Biochemist: Our target is the Chorein N-terminal domain of human intermembrane lipid transfer protein VPS13B, and the starting design is a 93-residue minibinder.

Target: LESYVTPILMSYVNRYIKNLKPSDLQLSLWGGDVVLSKLELKLDVLEQELKLPFTFLSGHIHELRIHVPWTKLGSEPVVITINTMECILKLKDGIQDDHES

Starting design: GMGLKIIIDKDDNGDPRLTIDLFFEDPNVKIIAKIIAIKIIYPSGDVVLRLSVEYGKVELSAKDPDKNLGNAVKIVADVITKEYPKFFKKVLN

Modelled complex:
Amino acid sequence: LESYVTPILMSYVNRYIKNLKPSDLQLSLWGGDVVLSKLELKLDVLEQELKLPFTFLSGHIHELRIHVPWTKLGSEPVVITINTMECILKLKDGIQDDHES
Amino acid sequence: GMGLKIIIDKDDNGDPRLTIDLFFEDPNVKIIAKIIAIKIIYPSGDVVLRLSVEYGKVELSAKDPDKNLGNAVKIVADVITKEYPKFFKKVLN
């Protein structure tokens, strides 16, 4: 039913989050928002997708909130809120602005 | 459609700062985000970018949630990728 939407979303989120636990996928059974804290990002995935001349040194999200409107899934949106995501990137050695030359 | 408000200035330490206020909306995805990038040059010569999303909100149609979330990530990634070279080139000289 409605509960399978959250596992689908969390599977996609897990693509980017390295410390996501199976118990996080079960939070929708309680009928509230899914609230996840202190998440660490999969840096290699971000490097592949952004294609910047930087090495990612760290990346985290302080809070990620997922709201699923269980009673109105056909008409109301799923709402995802990020409260502060931060990444630290270092310019790769020997790289200037060579991607734009 | 998409709306971008872009500000290039310096933070309290004098480091170059890029601020992007992003708005995007189509029938399946709505994005509101404030993205901040600060360029730090250390005495060693290392160039570090501190990239943050101070606040972000994405509204997705539930009909195809993994596709719509993937599209939202791509939109934000494309904005960062498009705007980074402008910021980096402008403040390198």

How does the binder sit?

Structural biologist: Its fourth strand pairs, backbone to backbone, with the target from V78 to L91, and binder D46 and R50 form salt bridges with target K90 and E86. Its helix lies across target I8, Y12 and Y16 and continues to the patch from L50 to F54. All structures and outcomes here are predictions, with no measured affinities behind them.

Biochemist: Call the best design so far the reference. What do G56L, P65L and G70D do in round one?

Structural biologist: Together they are expected to help, and they become the reference. L56 keeps the backbone bond to target I82 and adds side-chain packing against it. Where proline met only target I8, L65 also reaches V5, L9 and V78. D70 hydrogen-bonds to target Y12, which glycine hardly reached. Covering more hydrophobic surface plausibly contributes, though no swap is isolated.

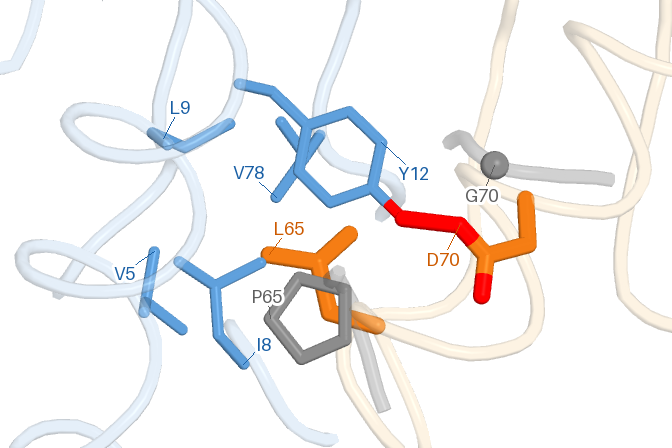
P65L and G70D, with old side chains gray, new ones orange, and target V5, I8, L9, Y12 and V78 blue. These views use one predicted model apiece and draw its polar contacts as dashes; the text follows the consensus of the predictions, so the two can differ.

Biochemist: What about K57R, V73I and F88V?

Structural biologist: Little change is expected, so the reference stands. Positions 57 and 88 still meet target V79 and F54, respectively. I73 settles against target Y12 and Y16 more fully than valine, but binder Y84 loses target L52, P53 and F54, perhaps cancelling the gain.

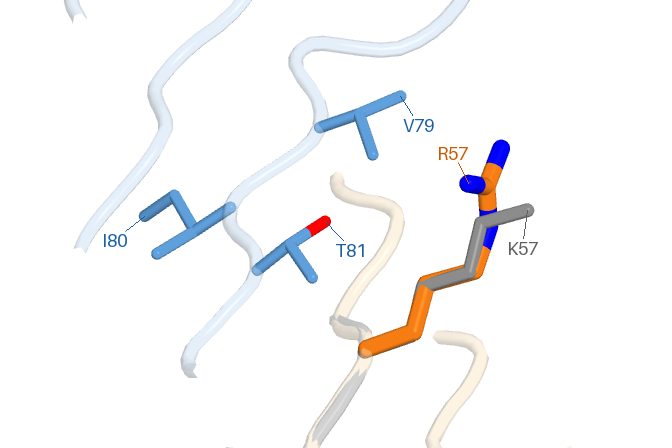
K57R beside target V79, I80 and T81.

Biochemist: And L56K with Y84I?

Structural biologist: The pair is predicted to be neutral and is not kept. K56 gives up target I82, although binder Y55 takes over the backbone bond. I84 only grazes the target patch around F54 that tyrosine covered. New packing by binder L49 and L51 against target L89 may compensate.

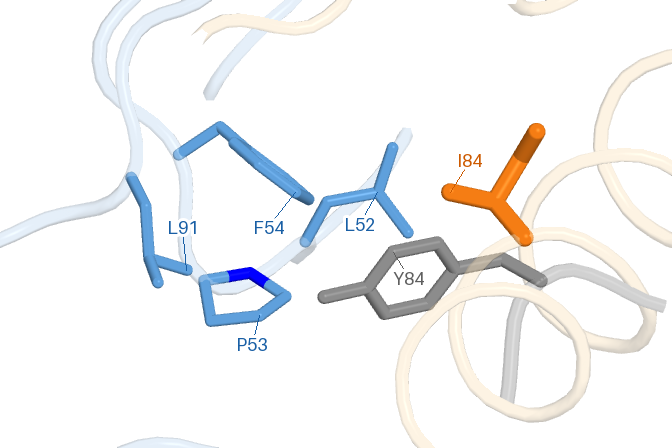
Y84I near target L52, P53, F54 and L91.

Biochemist: How do Y55I, A62M and L65V fare?

Structural biologist: They are expected to hurt and are dropped. I55 adds target I82, and M62 reaches beyond target L73 to P69 and V78. However, V65 retains only target I8 from leucine's cluster, binder R50 loses its salt bridge, and binder E54 loses its backbone bond to target T84. Those losses may outweigh the additions.

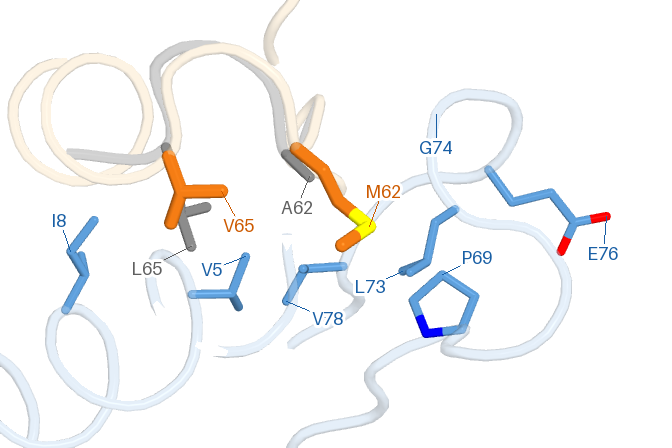
A62M and L65V among target V5, I8, P69, L73 and V78.

Biochemist: Round five brings V47Y, L51R and S52I. What happens?

Structural biologist: This set is expected to hurt badly, and the reference stays. V47 and L51 pair with target L91 and C87 in the reference, while S52 makes little contact. The variant cannot be placed reliably. Arginine may be unwelcome along this largely hydrophobic seam, but that is conjecture.

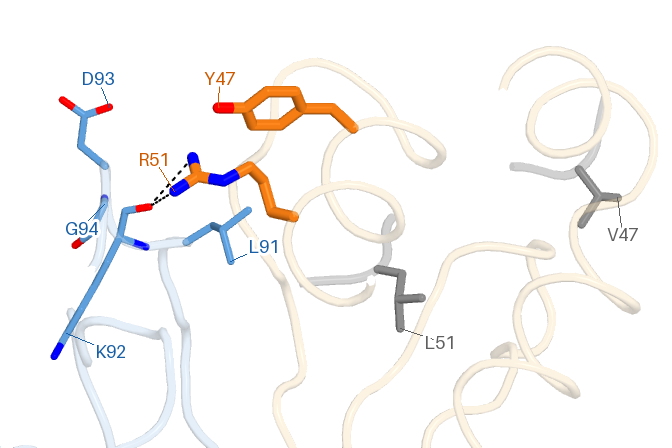
L51R and V47Y, with the old binder laid onto the new pose, near target L91, K92, D93 and G94.

Biochemist: What comes of D46E, E54D and D66E?

Structural biologist: Predicted binding holds level, and none is adopted. Each acid does its predecessor's job: E46 bridges to target K90, D54 pairs with target T84, and E66 rests against target I8. Chain length appears flexible at these positions.

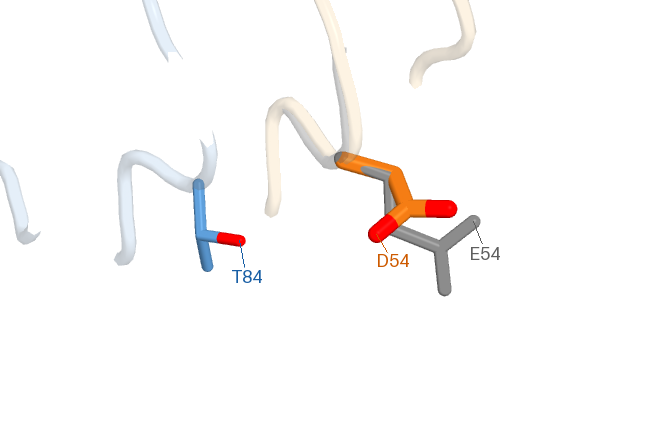
E54D opposite target T84.

Biochemist: And V48I, V53I, A62H and D70V?

Structural biologist: They are expected neither to help nor to hurt, leaving the reference unchanged. I48 gains packing against target K90, and I53 keeps target M85. H62 adds contact with target L1 and hydrogen bonds to Y4 and L73. Possibly offsetting this, V70 trades the hydrogen bond to target Y12 for packing, and binder L65 loses target V78.

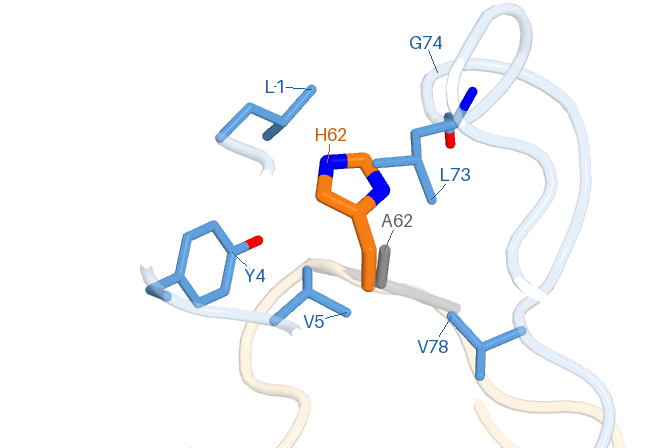
A62H amid target L1, Y4, V5, L73, G74 and V78.

Biochemist: What does K57R do alongside V58L?

Structural biologist: The pair is expected to help slightly and is carried forward. R57 lies against target V79, as lysine did. L58 keeps the backbone bond to target I80 and now packs against that residue too. Leucine's longer reach is a plausible explanation, though it is never tried alone.

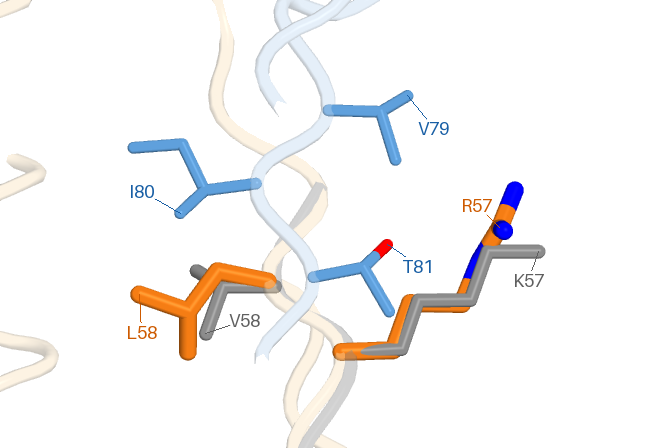
V58L and K57R across from target V79, I80 and T81.

Biochemist: How about V47D, T81P and K89R?

Structural biologist: No real shift is predicted, so they are set aside. D47 loses valine's backbone bond and packing with target L91. P81 touches target L50 without threonine's hydrogen bond. R89 gains a salt bridge to target D98 and a hydrogen bond to the H99 backbone, which may balance the losses.

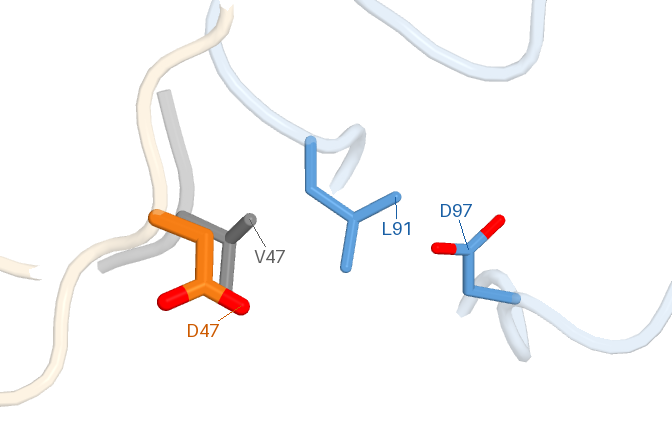
V47D near target L91 and D97.

Biochemist: Round ten combines K39L, V48I, V53I and V73I. What is the outcome?

Structural biologist: These are expected to help a little, and they join the reference. L39 surrenders a salt bridge to target D97, and I53 keeps valine's hold on target M85. I48 now packs against target K90, and I73 against target Y12 and Y16, where the valines made only glancing contact. The extra bulk may improve the fit, but each isoleucine also appears in a neutral round, so none earns individual credit.

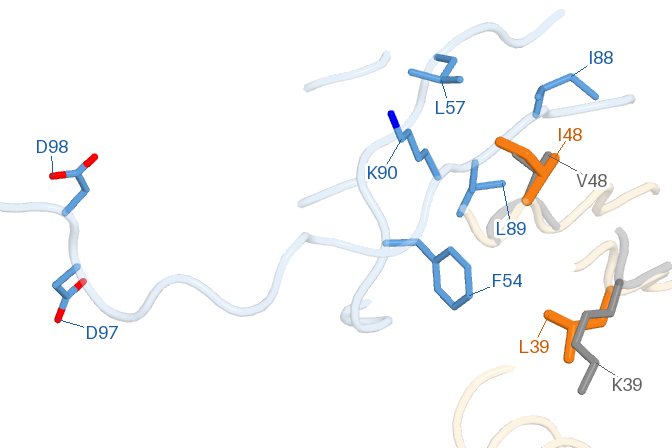
V48I and K39L with target F54, I88, K90 and D97.

Biochemist: What follows from L60K and I80V?

Structural biologist: They are expected to hurt severely and are discarded. In the reference, binder L60 pairs with target V78, and binder I80 rests on target L50. The variant has no dependable pose to compare. A charge beside the hydrophobic surface around target V78 could be costly, as could shortening the binder's side chain at 80.

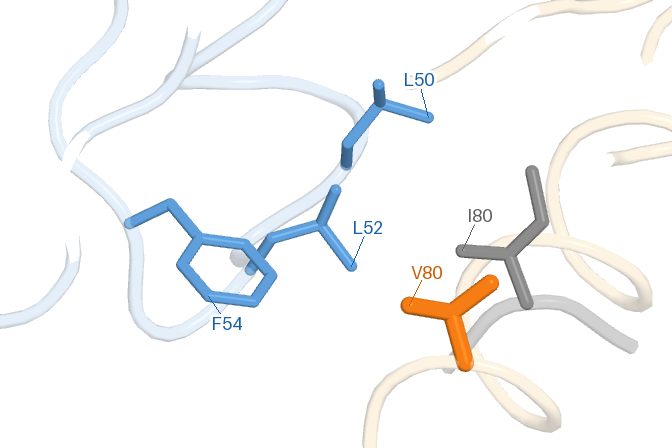
Binder I80V near target L50, L52 and F54.

Biochemist: And L51I, L65F and D70K?

Structural biologist: The combination is expected to hurt, so the reference holds. I51 keeps its backbone bond and adds target L89, while F65 meets the same target residues as leucine. K70 loses aspartate's hydrogen bond and packing with target Y12. Lysine may sit poorly near target R15, or the ring at 65 may crowd its site; the contacts do not decide.

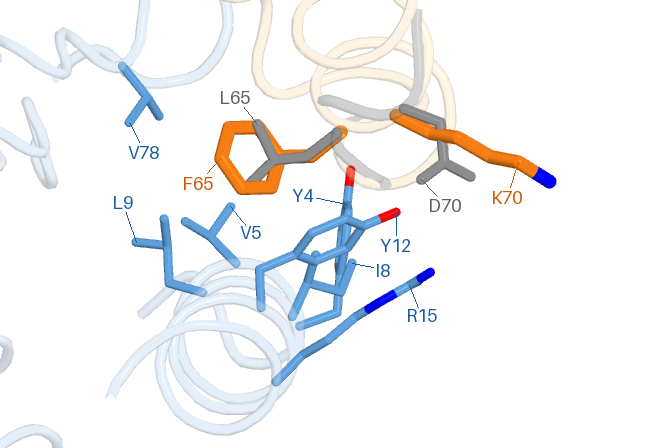
L65F and D70K beside target V5, I8, L9, Y12, R15 and V78.

Biochemist: What about I48E with D70N?

Structural biologist: The prediction is essentially unchanged, and neither is kept. Position 48 shifts from target K90 to I88. N70 largely lets go of target Y12, but binder D66 gains a hydrogen bond and packing there, which may cover the loss.

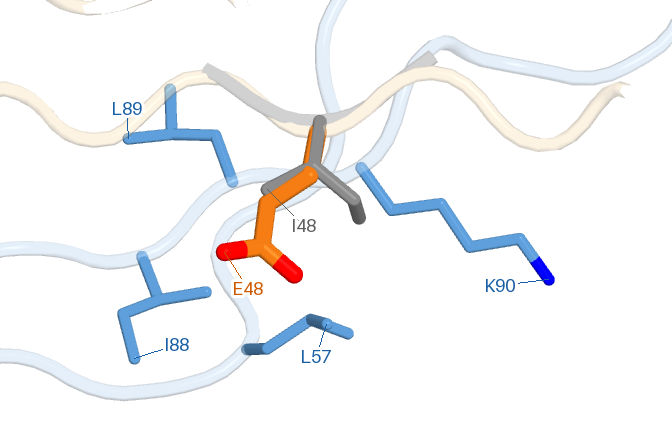
I48E with target L57, I88, L89 and K90.

Biochemist: How do L60A, L65V and I80T compare?

Structural biologist: They are expected to hurt and are left behind. A60 preserves the backbone bond to target V78. V65 picks up target Y4 but loses L9 and V78, while T80 no longer holds target L50. Thinner hydrophobic packing along the binder's helix is a likely cause.

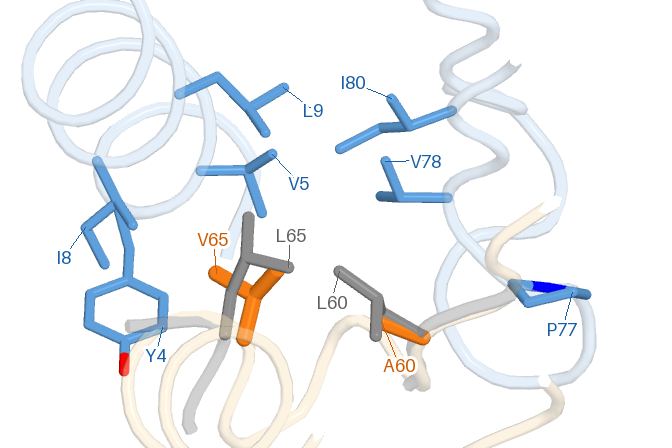
L65V and L60A among target Y4, V5, I8, L9 and V78.

Biochemist: What is the effect of L56F, S61F and I80L?

Structural biologist: This round is expected to hurt, and nothing carries forward. F56 retains target I82, L80 retains target L50, and F61 gains target S75, E76 and P77, where serine had no lasting contact. Elsewhere, binder L65 loses target V78, binder T81 loses target L50, and binder D46 approaches the like-charged target D93. The larger side chains may disturb the overall seating.

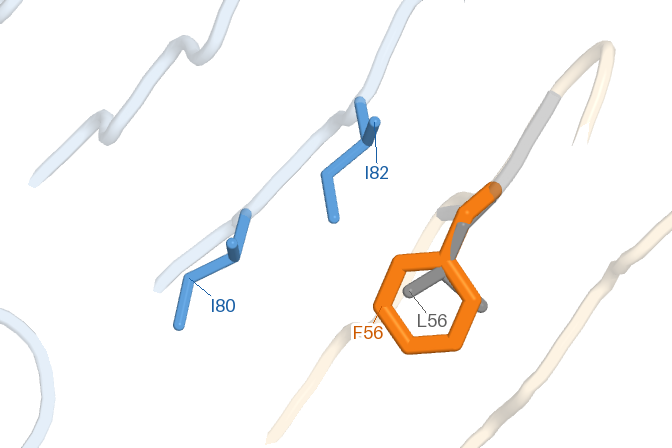
L56F beside target I80 and I82.

Biochemist: And I48H with L60A?

Structural biologist: Expected binding stays about even, so the reference remains. H48 lies against target K90 as isoleucine does, and A60 keeps the backbone bond to target V78. Alanine seems tolerable here, which points toward L65V or I80T as the trouble in round fourteen.

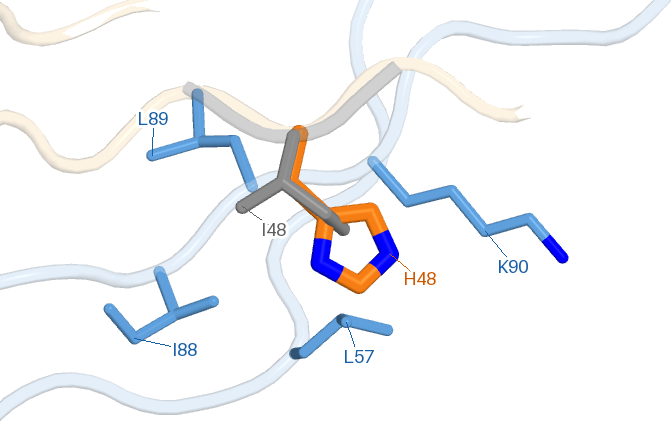
I48H near target L57, I88, L89 and K90.

Biochemist: What do D64N, D66E and T81V bring?

Structural biologist: They are expected to make little difference and are not retained. N64 loses a backbone hydrogen bond to target Y4, but binder L65 supplies one instead. E66 adds packing against target Y12, and V81 meets target L50 much as threonine does.

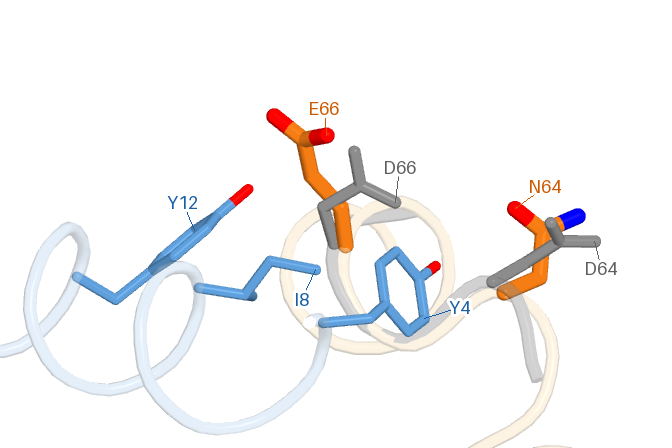
D66E and D64N alongside target Y4, I8 and Y12.

Biochemist: How about R50F, S52Y and T81I?

Structural biologist: Those swaps are expected to hurt greatly and are rejected. In the reference, R50 bridges to target E86 and leans on I88, S52 also touches target E86, and binder T81 meets target L50. The variant's placement is too uncertain to read. Round three loses that salt bridge without a predicted penalty, so crowding by the new rings may matter more.

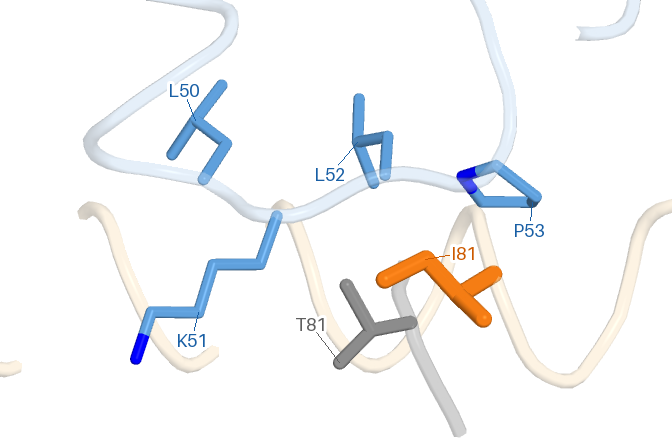
Binder T81I near target L50, K51, L52 and P53.

Biochemist: Which design ranks highest overall?

Structural biologist: The reference from round ten, which is predicted to bind far better than the start. It carries K39L, V48I, V53I, G56L, K57R, V58L, P65L, G70D and V73I.

Final design: GMGLKIIIDKDDNGDPRLTIDLFFEDPNVKIIAKIIAILIIYPSGDVILRLSIEYLRLELSAKDLDKNLDNAIKIVADVITKEYPKFFKKVLN

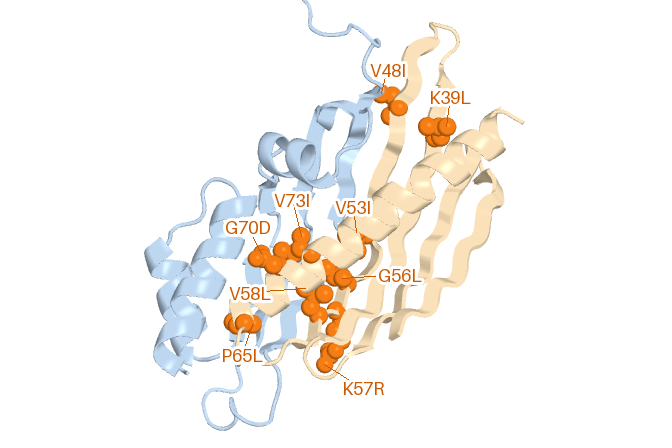
The whole final complex, with the target pale blue, the binder pale orange, and side chains that differ from the start as orange spheres.

Biochemist: So what does this target want from a binder?

Structural biologist: The predictions favor a long paired strand with a hydrophobic helix face beside it. On the strand, binder V47, L49, I53, L56 and L58 combine backbone bonds with aliphatic packing against target L91, L89, M85, I82 and I80, respectively. Binder L51, E54 and L60 complete the pairing, and R50 complements target E86.

On the helix, they favor leucine at 65 to span target V5, I8, L9 and V78. Binder L69, D70 and I73 gather around target Y12, binder I80 covers target L50, and binder Y84 lies over target L52 to F54. Binder position 48 accepts varied side chains, 46, 54 and 66 take either acid, and valine or asparagine seems tolerable at 70.

Because the swaps come in groups, the cautions are inferences. Every round that replaces binder L65 or I80 is expected to hurt. The steepest predicted losses accompany a positive charge at binder 51 or 60, or aromatic rings at 50 and 52 together, so those are the first things to avoid.